Side-chain requirements of a minibinder for a CENP-V/GFA domain-containing protein

The site on this CENP-V/GFA domain-containing protein from Aulographales posed a mixed chemical problem: a binder had to cover cysteine, aliphatic and aromatic side chains while accommodating the polar and charged groups beside them. The starting design, a 66-residue minibinder, met this surface mainly with its first helix. All structures and binding effects were predicted by computation, and none was measured.

Target sequence, possibly one domain of the protein: MSEQKHEPVLPAEDPDAPKYTYTGNCHCAANVFTADFTSGPNEGAQATCCNCSICSKNGDHFVYTKDANVTFLKGGIDNGLTKYEFGPKRIAHYFCPTCGTSMCARSVDPTFFPGMTALNVRAFKDIDMQAVALRQVNGKAHGDPYPH

Starting binder sequence: PMSDFEYMFMISIAYQVIEYKANEGDDEETEERIAELRDELKELAEKDEPDEELVEVMQRIARLRS

Co-folded model of the target and the binder:
């Protein structure tokens, strides 16, 4: 059987490694989360700025962590955010239906980076977006073209 | 087939893993492997149709996990 596998590849958790906790919220604060990183934007991690169809519309800048490192204190994936999927639907996007803030994207396919969450750094509280290092990704040139 | 966002999701994770391993201050041989993978990933990201080669690079990046 052919198997298209993309293993989860973030480093193994070292219980002695420092963890950095970020807080974020949608504009109306109906959805509030914390997220833990080995290294986040304030520690020099690059956020991805992509020209793919949905990132171009949302203005998302993504950093990645495991699902287990994201905790919603209010609202969240099952409680306050609206899910959006397109194409092969391996990744679900989540936004606040009240204020429109794009919050995160999460793998929902067990064969495609299971347990991985992309967080929009624009949703982080007290983030200086001018200081966030960006990595440019040309997603528009790859994958199936999206006509909208 | 992958959507444009699924491609972004995959390649962004690959870059982030490479950055995490580089920041750990590993030995010289590991640093050379990281630099090679970074260069390969850059070249593949410039291609229009980087299917099997990108999957192979992702698998090699996964082996950098300890």
């Amino acid at each position: 059987m052919s198997e298209q596998k993309h293993e989860p590849v973030l480093p193994a958790e070292d219980p002695d490694a420092p963890k950095y906790t970020y807080t974020g919220n949608c504009h109306c604060a109906a959805n509030v989360f914390t997220a833990d990183f080995t290294s986040g934007p304030n520690e020099g991690a690059q956020a991805t700025c992509c020209n793919c169809s949905i990132c171009s519309k949302n203005g998302d800048h993504f950093v990645y962590t495991k699902d287990a490192n994201v905790t919603f204190l209010k609202g969240g994936i099952d409680n306050g955010l609206t899910k959006y999927e397109f194409g092969p639907k391996r990744i679900a996007h989540y936004f606040c239906p009240t204020c429109g803030t794009s919050m995160c994207a999460r793998s929902v396919d067990p064969t495609f980076f299971p347990g991985m969450t992309a967080l929009n750094v624009r949703a982080f509280k007290d983030i200086d977006m001018q200081a966030v290092a960006l990595r440019q990704v040309n997603g528009k040139a790859h994958g199936d073209p999206y006509p909208h | 087939p992958m959507s444009d966002f699924e491609y972004m999701f995959m390649i962004s994770i690959a870059y982030q893993v490479i950055e995490y391993k580089a920041n750990e201050g590993d030995d010289e041989e590991t640093e050379e492997r990281i630099a090679e993978l970074r260069d390969e990933l850059k070249e593949l990201a410039e291609k229009d149709e980087p299917d099997e080669e990108l999957v192979e690079v992702m698998q090699r990046i996964a082996r950098l996990r300890s």

Each candidate carried one edit to the parent, meaning the best binder up to that point. An edit was carried forward only if it improved on the parent.

What editing tyrosine 15 to arginine did was leave predicted binding about as it was. Both side chains lay against target Arg135 from the first helix. Arginine brought like charges together, and binder Glu19 lost its salt bridge to Arg135, but new contacts elsewhere may have compensated.

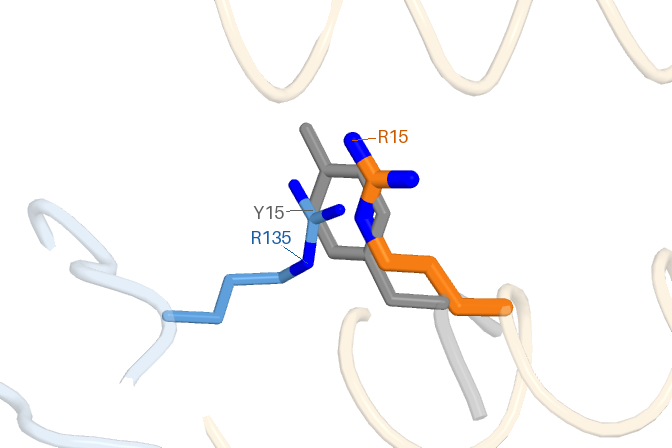
Tyrosine 15 to arginine beside target Arg135, with the old side chain in gray, the new one in orange and the target in blue. The close-ups each come from a single predicted structure, whose polar contacts are dashed; the text counts only contacts that most of the models share.

Methionine 58 to glutamate, in the third helix, amounted to a downgrade in predicted binding. Methionine had rested on target Phe113, which glutamate hardly reached. A carboxylate was probably a poor replacement for a nonpolar group beside this ring.

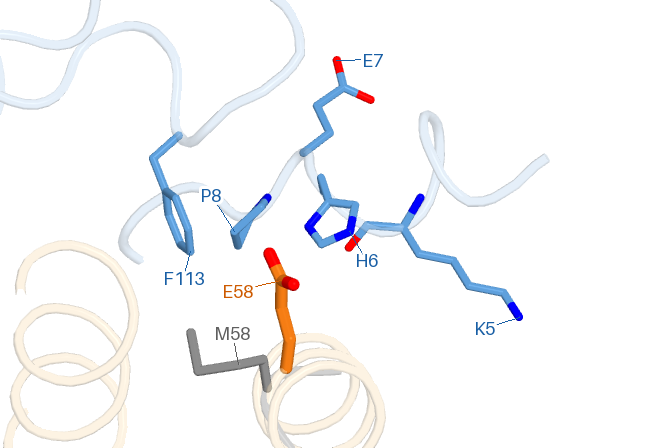
Methionine 58 to glutamate, with target Phe113 and Lys5 through Pro8.

When isoleucine 11 was changed to phenylalanine, modelled binding held steady. Isoleucine had touched target Val137 from the first helix, whereas the ring found no lasting partner, suggesting that this contact contributed little.

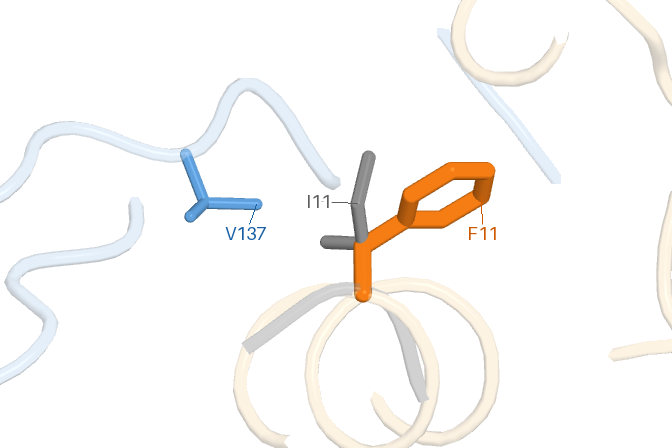
Isoleucine 11 to phenylalanine, with target Val137.

The effect of serine 12 to isoleucine was to reduce predicted binding. Midway along the first helix, isoleucine still met target Thr48 and Tyr64 and added Val137, but could not replace serine's hydrogen bond to Thr48. The extra nonpolar contact apparently did not repay the loss of a small, polar side chain.

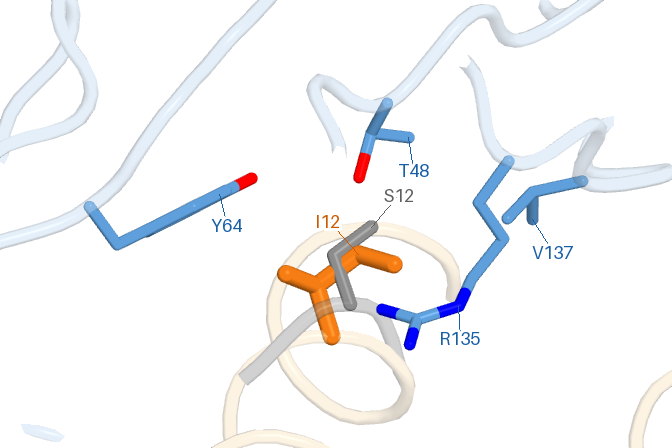
Serine 12 to isoleucine, with target Thr48, Tyr64, Arg135 and Val137.

Aspartate 4 to asparagine counted as a neutral edit for computed binding. At the start of the first helix, aspartate had touched target Cys52 and hydrogen-bonded to Ser53. Asparagine bonded instead to the target backbone at Gly139, His142 and Asp144, so one polar attachment seemed to substitute for another.

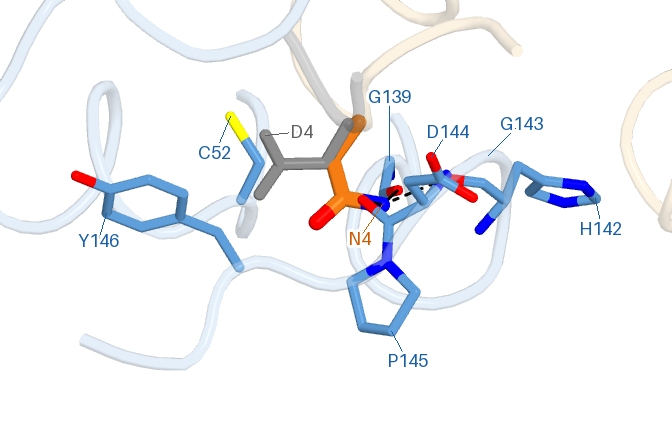
Aspartate 4 to asparagine, with target Cys52, Gly139, His142 and Asp144.

With methionine 2 changed to arginine, the prediction was looser binding. This residue in the N-terminal loop kept its backbone hydrogen bond to target Asp144 but lost contact with Phe112. Methionine's uncharged thioether probably suited that aromatic surface better.

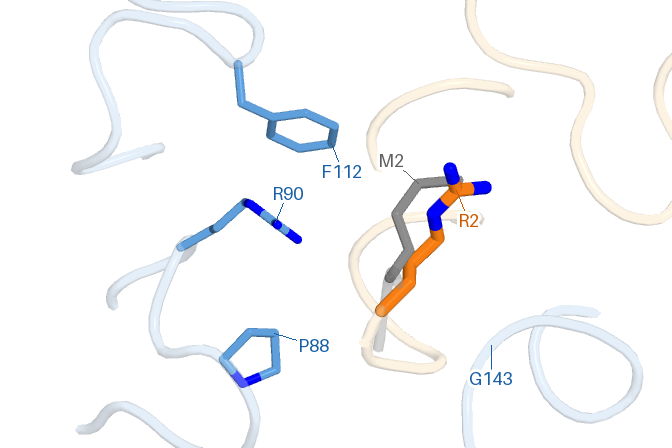
Methionine 2 to arginine, with target Pro88, Arg90 and Phe112.

What methionine 8 to valine did was boost predicted binding. From the first helix, methionine had reached target Thr48, Cys50, Phe62 and Val137. Valine kept Cys50 and Val137 and added Cys52, while binder Phe9 gained target Ser107. A compact side chain may have let the helix seat better. This candidate became the parent.

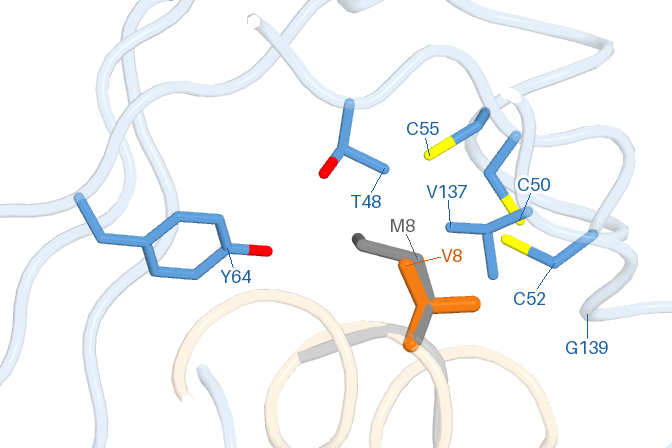
Methionine 8 to valine, with target Thr48, Cys50, Cys52 and Val137.

Aspartate 4 to valine was a step down in modelled binding. Valine touched target Cys52 and Gly139 but lost the hydrogen bonds to Ser53, and the binder's first two residues lost their backbone bonds to the target. Since asparagine had been tolerated, the position appeared to need hydrogen bonding more than charge.

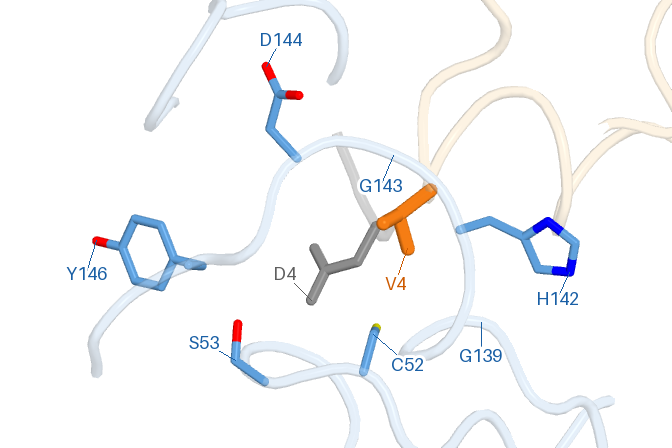
Aspartate 4 to valine, with target Cys52, Ser53 and Gly139.

When phenylalanine 9 was changed to leucine, predicted binding became far looser. The ring had extended from the first helix into a largely hydrophobic patch including target Tyr64, Ile91, Phe112, Phe113 and Met116. The candidate could not be placed reliably on the target, so its contacts were unknown. Leucine plausibly lacked the size and flat face to fill the patch.

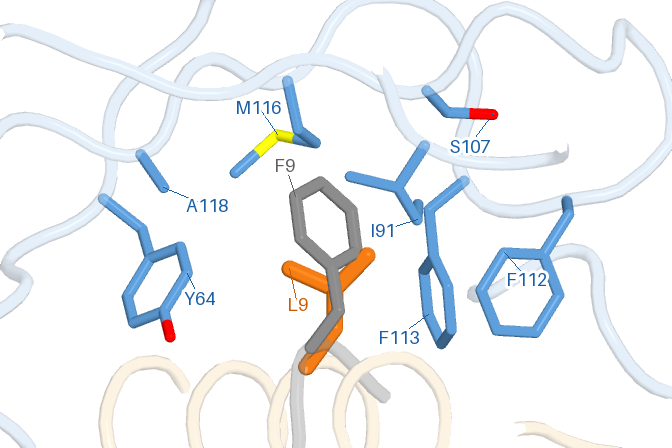
Phenylalanine 9 to leucine, with target Tyr64, Ile91, Phe112, Phe113 and Met116.

Editing glutamate 6 to leucine reduced computed binding. Early in the first helix, glutamate had formed a salt bridge with target Arg90 and a hydrogen bond to its backbone. Leucine preserved the surrounding packing and added target Ile91 but made neither polar link, which likely explained the decline.

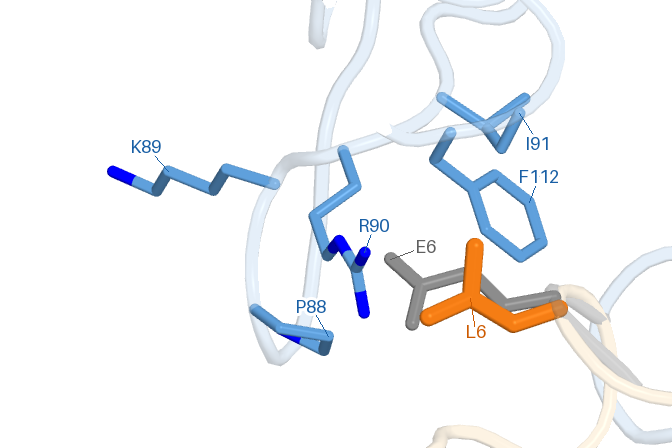
Glutamate 6 to leucine, with target Pro88, Arg90, Ile91 and Phe112.

Glutamine 16 to arginine, farther along that helix, proved neutral for predicted binding. Arginine retained the hydrogen bond to the backbone of target Tyr64, reached Leu10 and bonded to the backbone of Ser39. Binder Tyr20 lost its own bond to Ser39, so the changes may have cancelled.

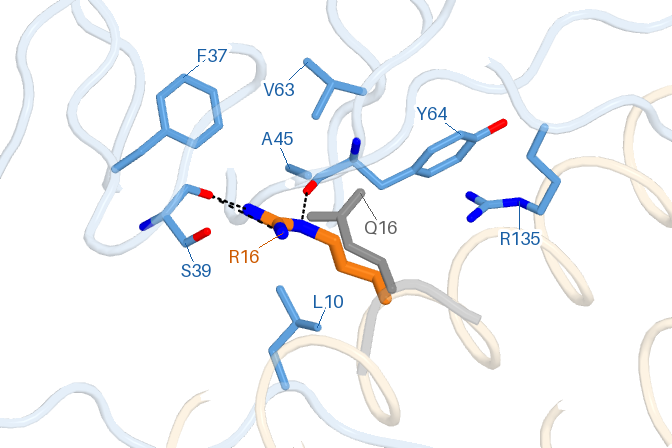
Glutamine 16 to arginine, with target Leu10, Ser39 and Tyr64.

Introducing serine 12 to lysine gave much looser modelled binding. Lysine touched only target Tyr64, the hydrogen bond to Thr48 disappeared, and binder Val8 and Ile11 also lost packing. Together with the isoleucine result, this suggested a site suited to a small hydroxyl and especially ill-suited to a long, charged chain.

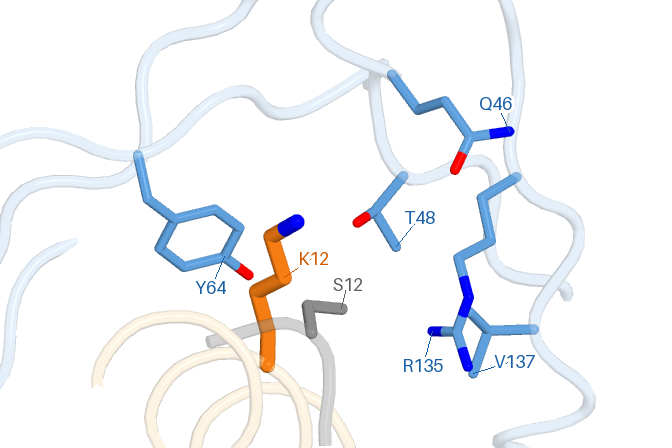
Serine 12 to lysine, with target Thr48, Tyr64 and Arg135.

The effect of phenylalanine 5 to valine was to weaken predicted binding. This first-helix ring had occupied a pocket lined by target Cys52, Ile54, Cys55, Phe62, Phe86, Ile91, His93 and Ala105. Valine reached only Phe86 and Ile91, presumably leaving much of the pocket empty.

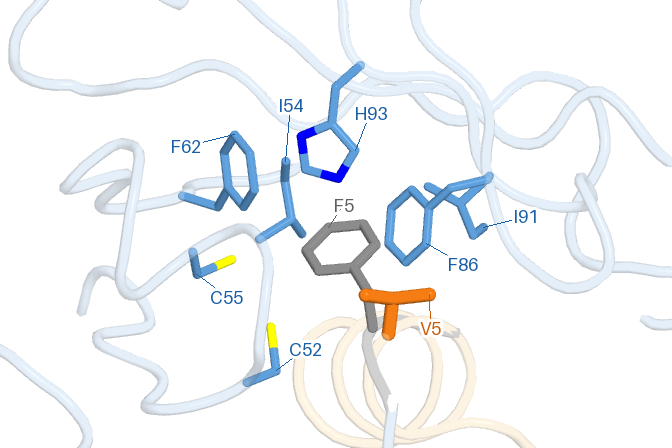
Phenylalanine 5 to valine, with target Cys52, Phe62, Phe86 and Ile91.

Phenylalanine 5 to arginine registered as a downgrade in computed binding. Arginine met target Ile54, Phe86 and Ile91 and hydrogen-bonded to His93, but missed the rest of the pocket. Length and a polar bond apparently could not stand in for a broad, nonpolar ring.

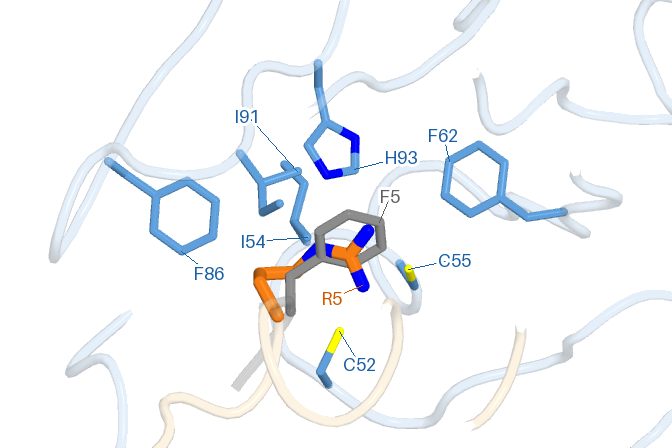
Phenylalanine 5 to arginine, with target Ile54, Phe86, Ile91 and His93.

With glutamate 24 changed to arginine, the prediction was tighter binding. Late in the first helix, glutamate had made no stable target contact, and arginine only grazed target Asp14. Reversing the charge near that acidic residue may have helped, although direct contacts did not explain the gain. The edit was carried forward alongside Val8.

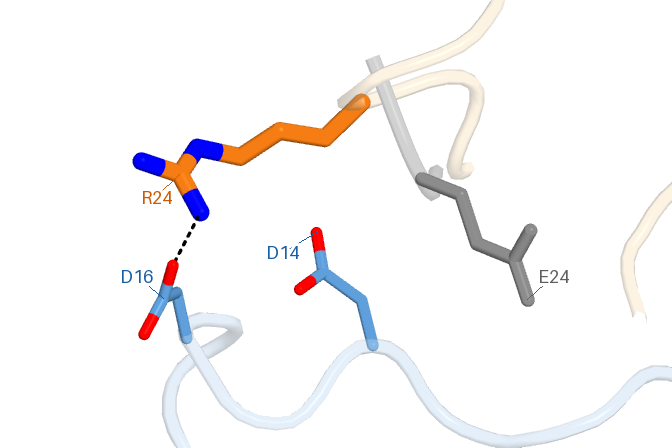
Glutamate 24 to arginine near target Asp14 and Asp16, with the old binder overlaid on the new pose.

What valine 8 to isoleucine did was lower predicted binding. Isoleucine kept target Cys50 and Val137 but exchanged Cys52 for Gly139. Methionine had also missed Cys52 and fared worse than valine, consistent with a space that favored the smaller residue.

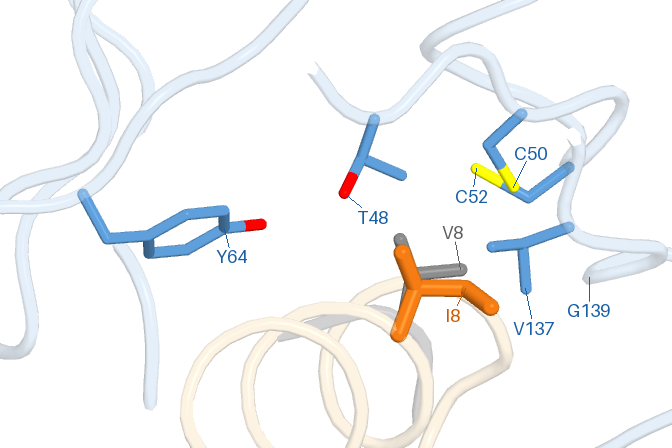
Valine 8 to isoleucine, with target Cys50, Cys52, Val137 and Gly139.

Glutamate 6 to glutamine represented a setback for modelled binding. Glutamine still hydrogen-bonded to target Arg90, but the salt bridge and the bond to its backbone were gone. Because the two side chains are similar in size, this pointed to the negative charge, which leucine had also lacked.

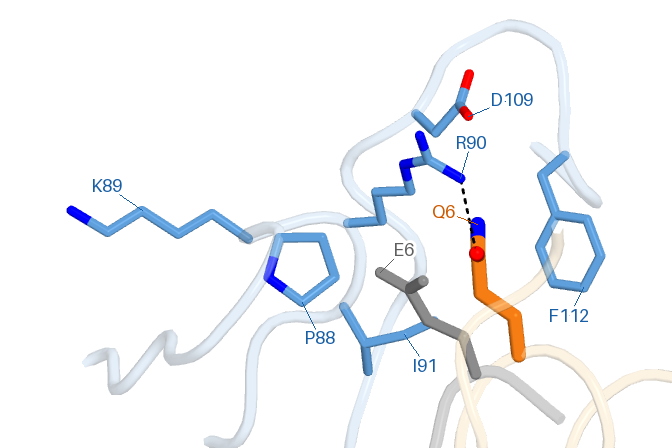
Glutamate 6 to glutamine, with target Arg90, Ile91 and Phe112.

When glutamate 49 was changed to threonine, predicted binding tightened. In the loop between the second and third helices, both residues only brushed target His142, so local contacts offered no explanation. Elsewhere, the backbones of binder Ala45 and Lys47 gained hydrogen bonds to target Asn138, perhaps because the loop settled differently. This candidate became the parent.

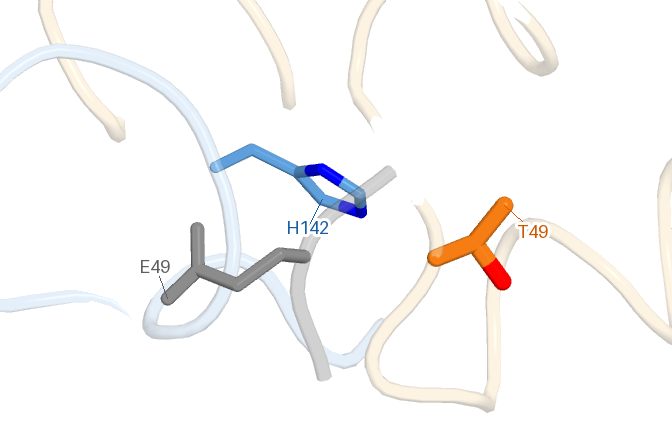
Glutamate 49 to threonine near target His142, with the old binder overlaid on the new pose.

Editing methionine 2 to glycine sharply reduced computed binding. As with arginine, the backbone bond to target Asp144 survived while contact with Phe112 vanished. Binder Pro1 also lost its bond to target Arg90. Glycine's flexibility may have compounded the missing packing by loosening the N-terminus.

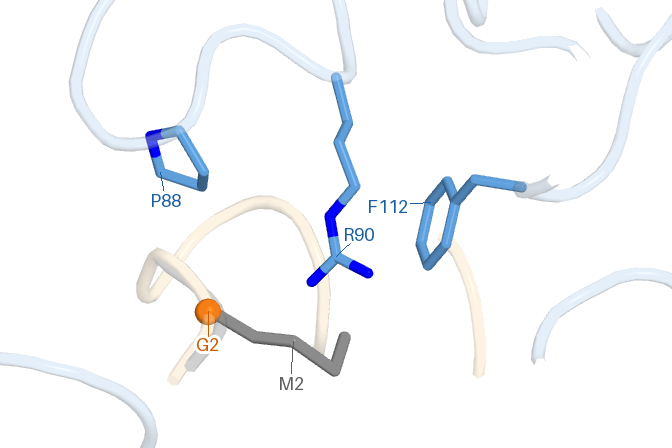
Methionine 2 to glycine, with target Pro88, Arg90 and Phe112.

The best design overall combined methionine 8 to valine, glutamate 24 to arginine and glutamate 49 to threonine. It was predicted to bind far better than the starting design, and its interface was modelled with confidence.

Final binder sequence: PMSDFEYVFMISIAYQVIEYKANRGDDEETEERIAELRDELKELAEKDTPDEELVEVMQRIARLRS

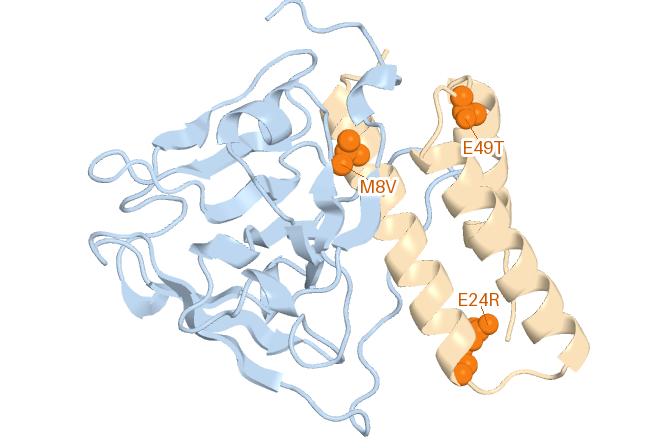
The whole final complex, with the target in pale blue, the binder in pale orange and the side chains that differ from the start as orange spheres.

Taken together, the predictions favored an interface carried by the binder's N-terminus and first helix. They favored aromatic rings at positions 5 and 9 for the target's hydrophobic surfaces, methionine at 2 against target Phe112, and a compact valine at 8 beside target Cys50 and Cys52. The preferred polar groups were a hydrogen-bonding side chain at 4, glutamate at 6 for target Arg90, and serine at 12 for target Thr48. At the periphery, arginine at 24 and threonine at 49 were favored for less certain reasons, while positions 11, 15 and 16 each tolerated the one substitution tried. The predictions argued against shrinking either ring, enlarging residue 8 or 12, removing the side chain at 2, making residue 4 nonpolar, neutralizing residue 6, and placing charge at 2, 5, 12 or 58.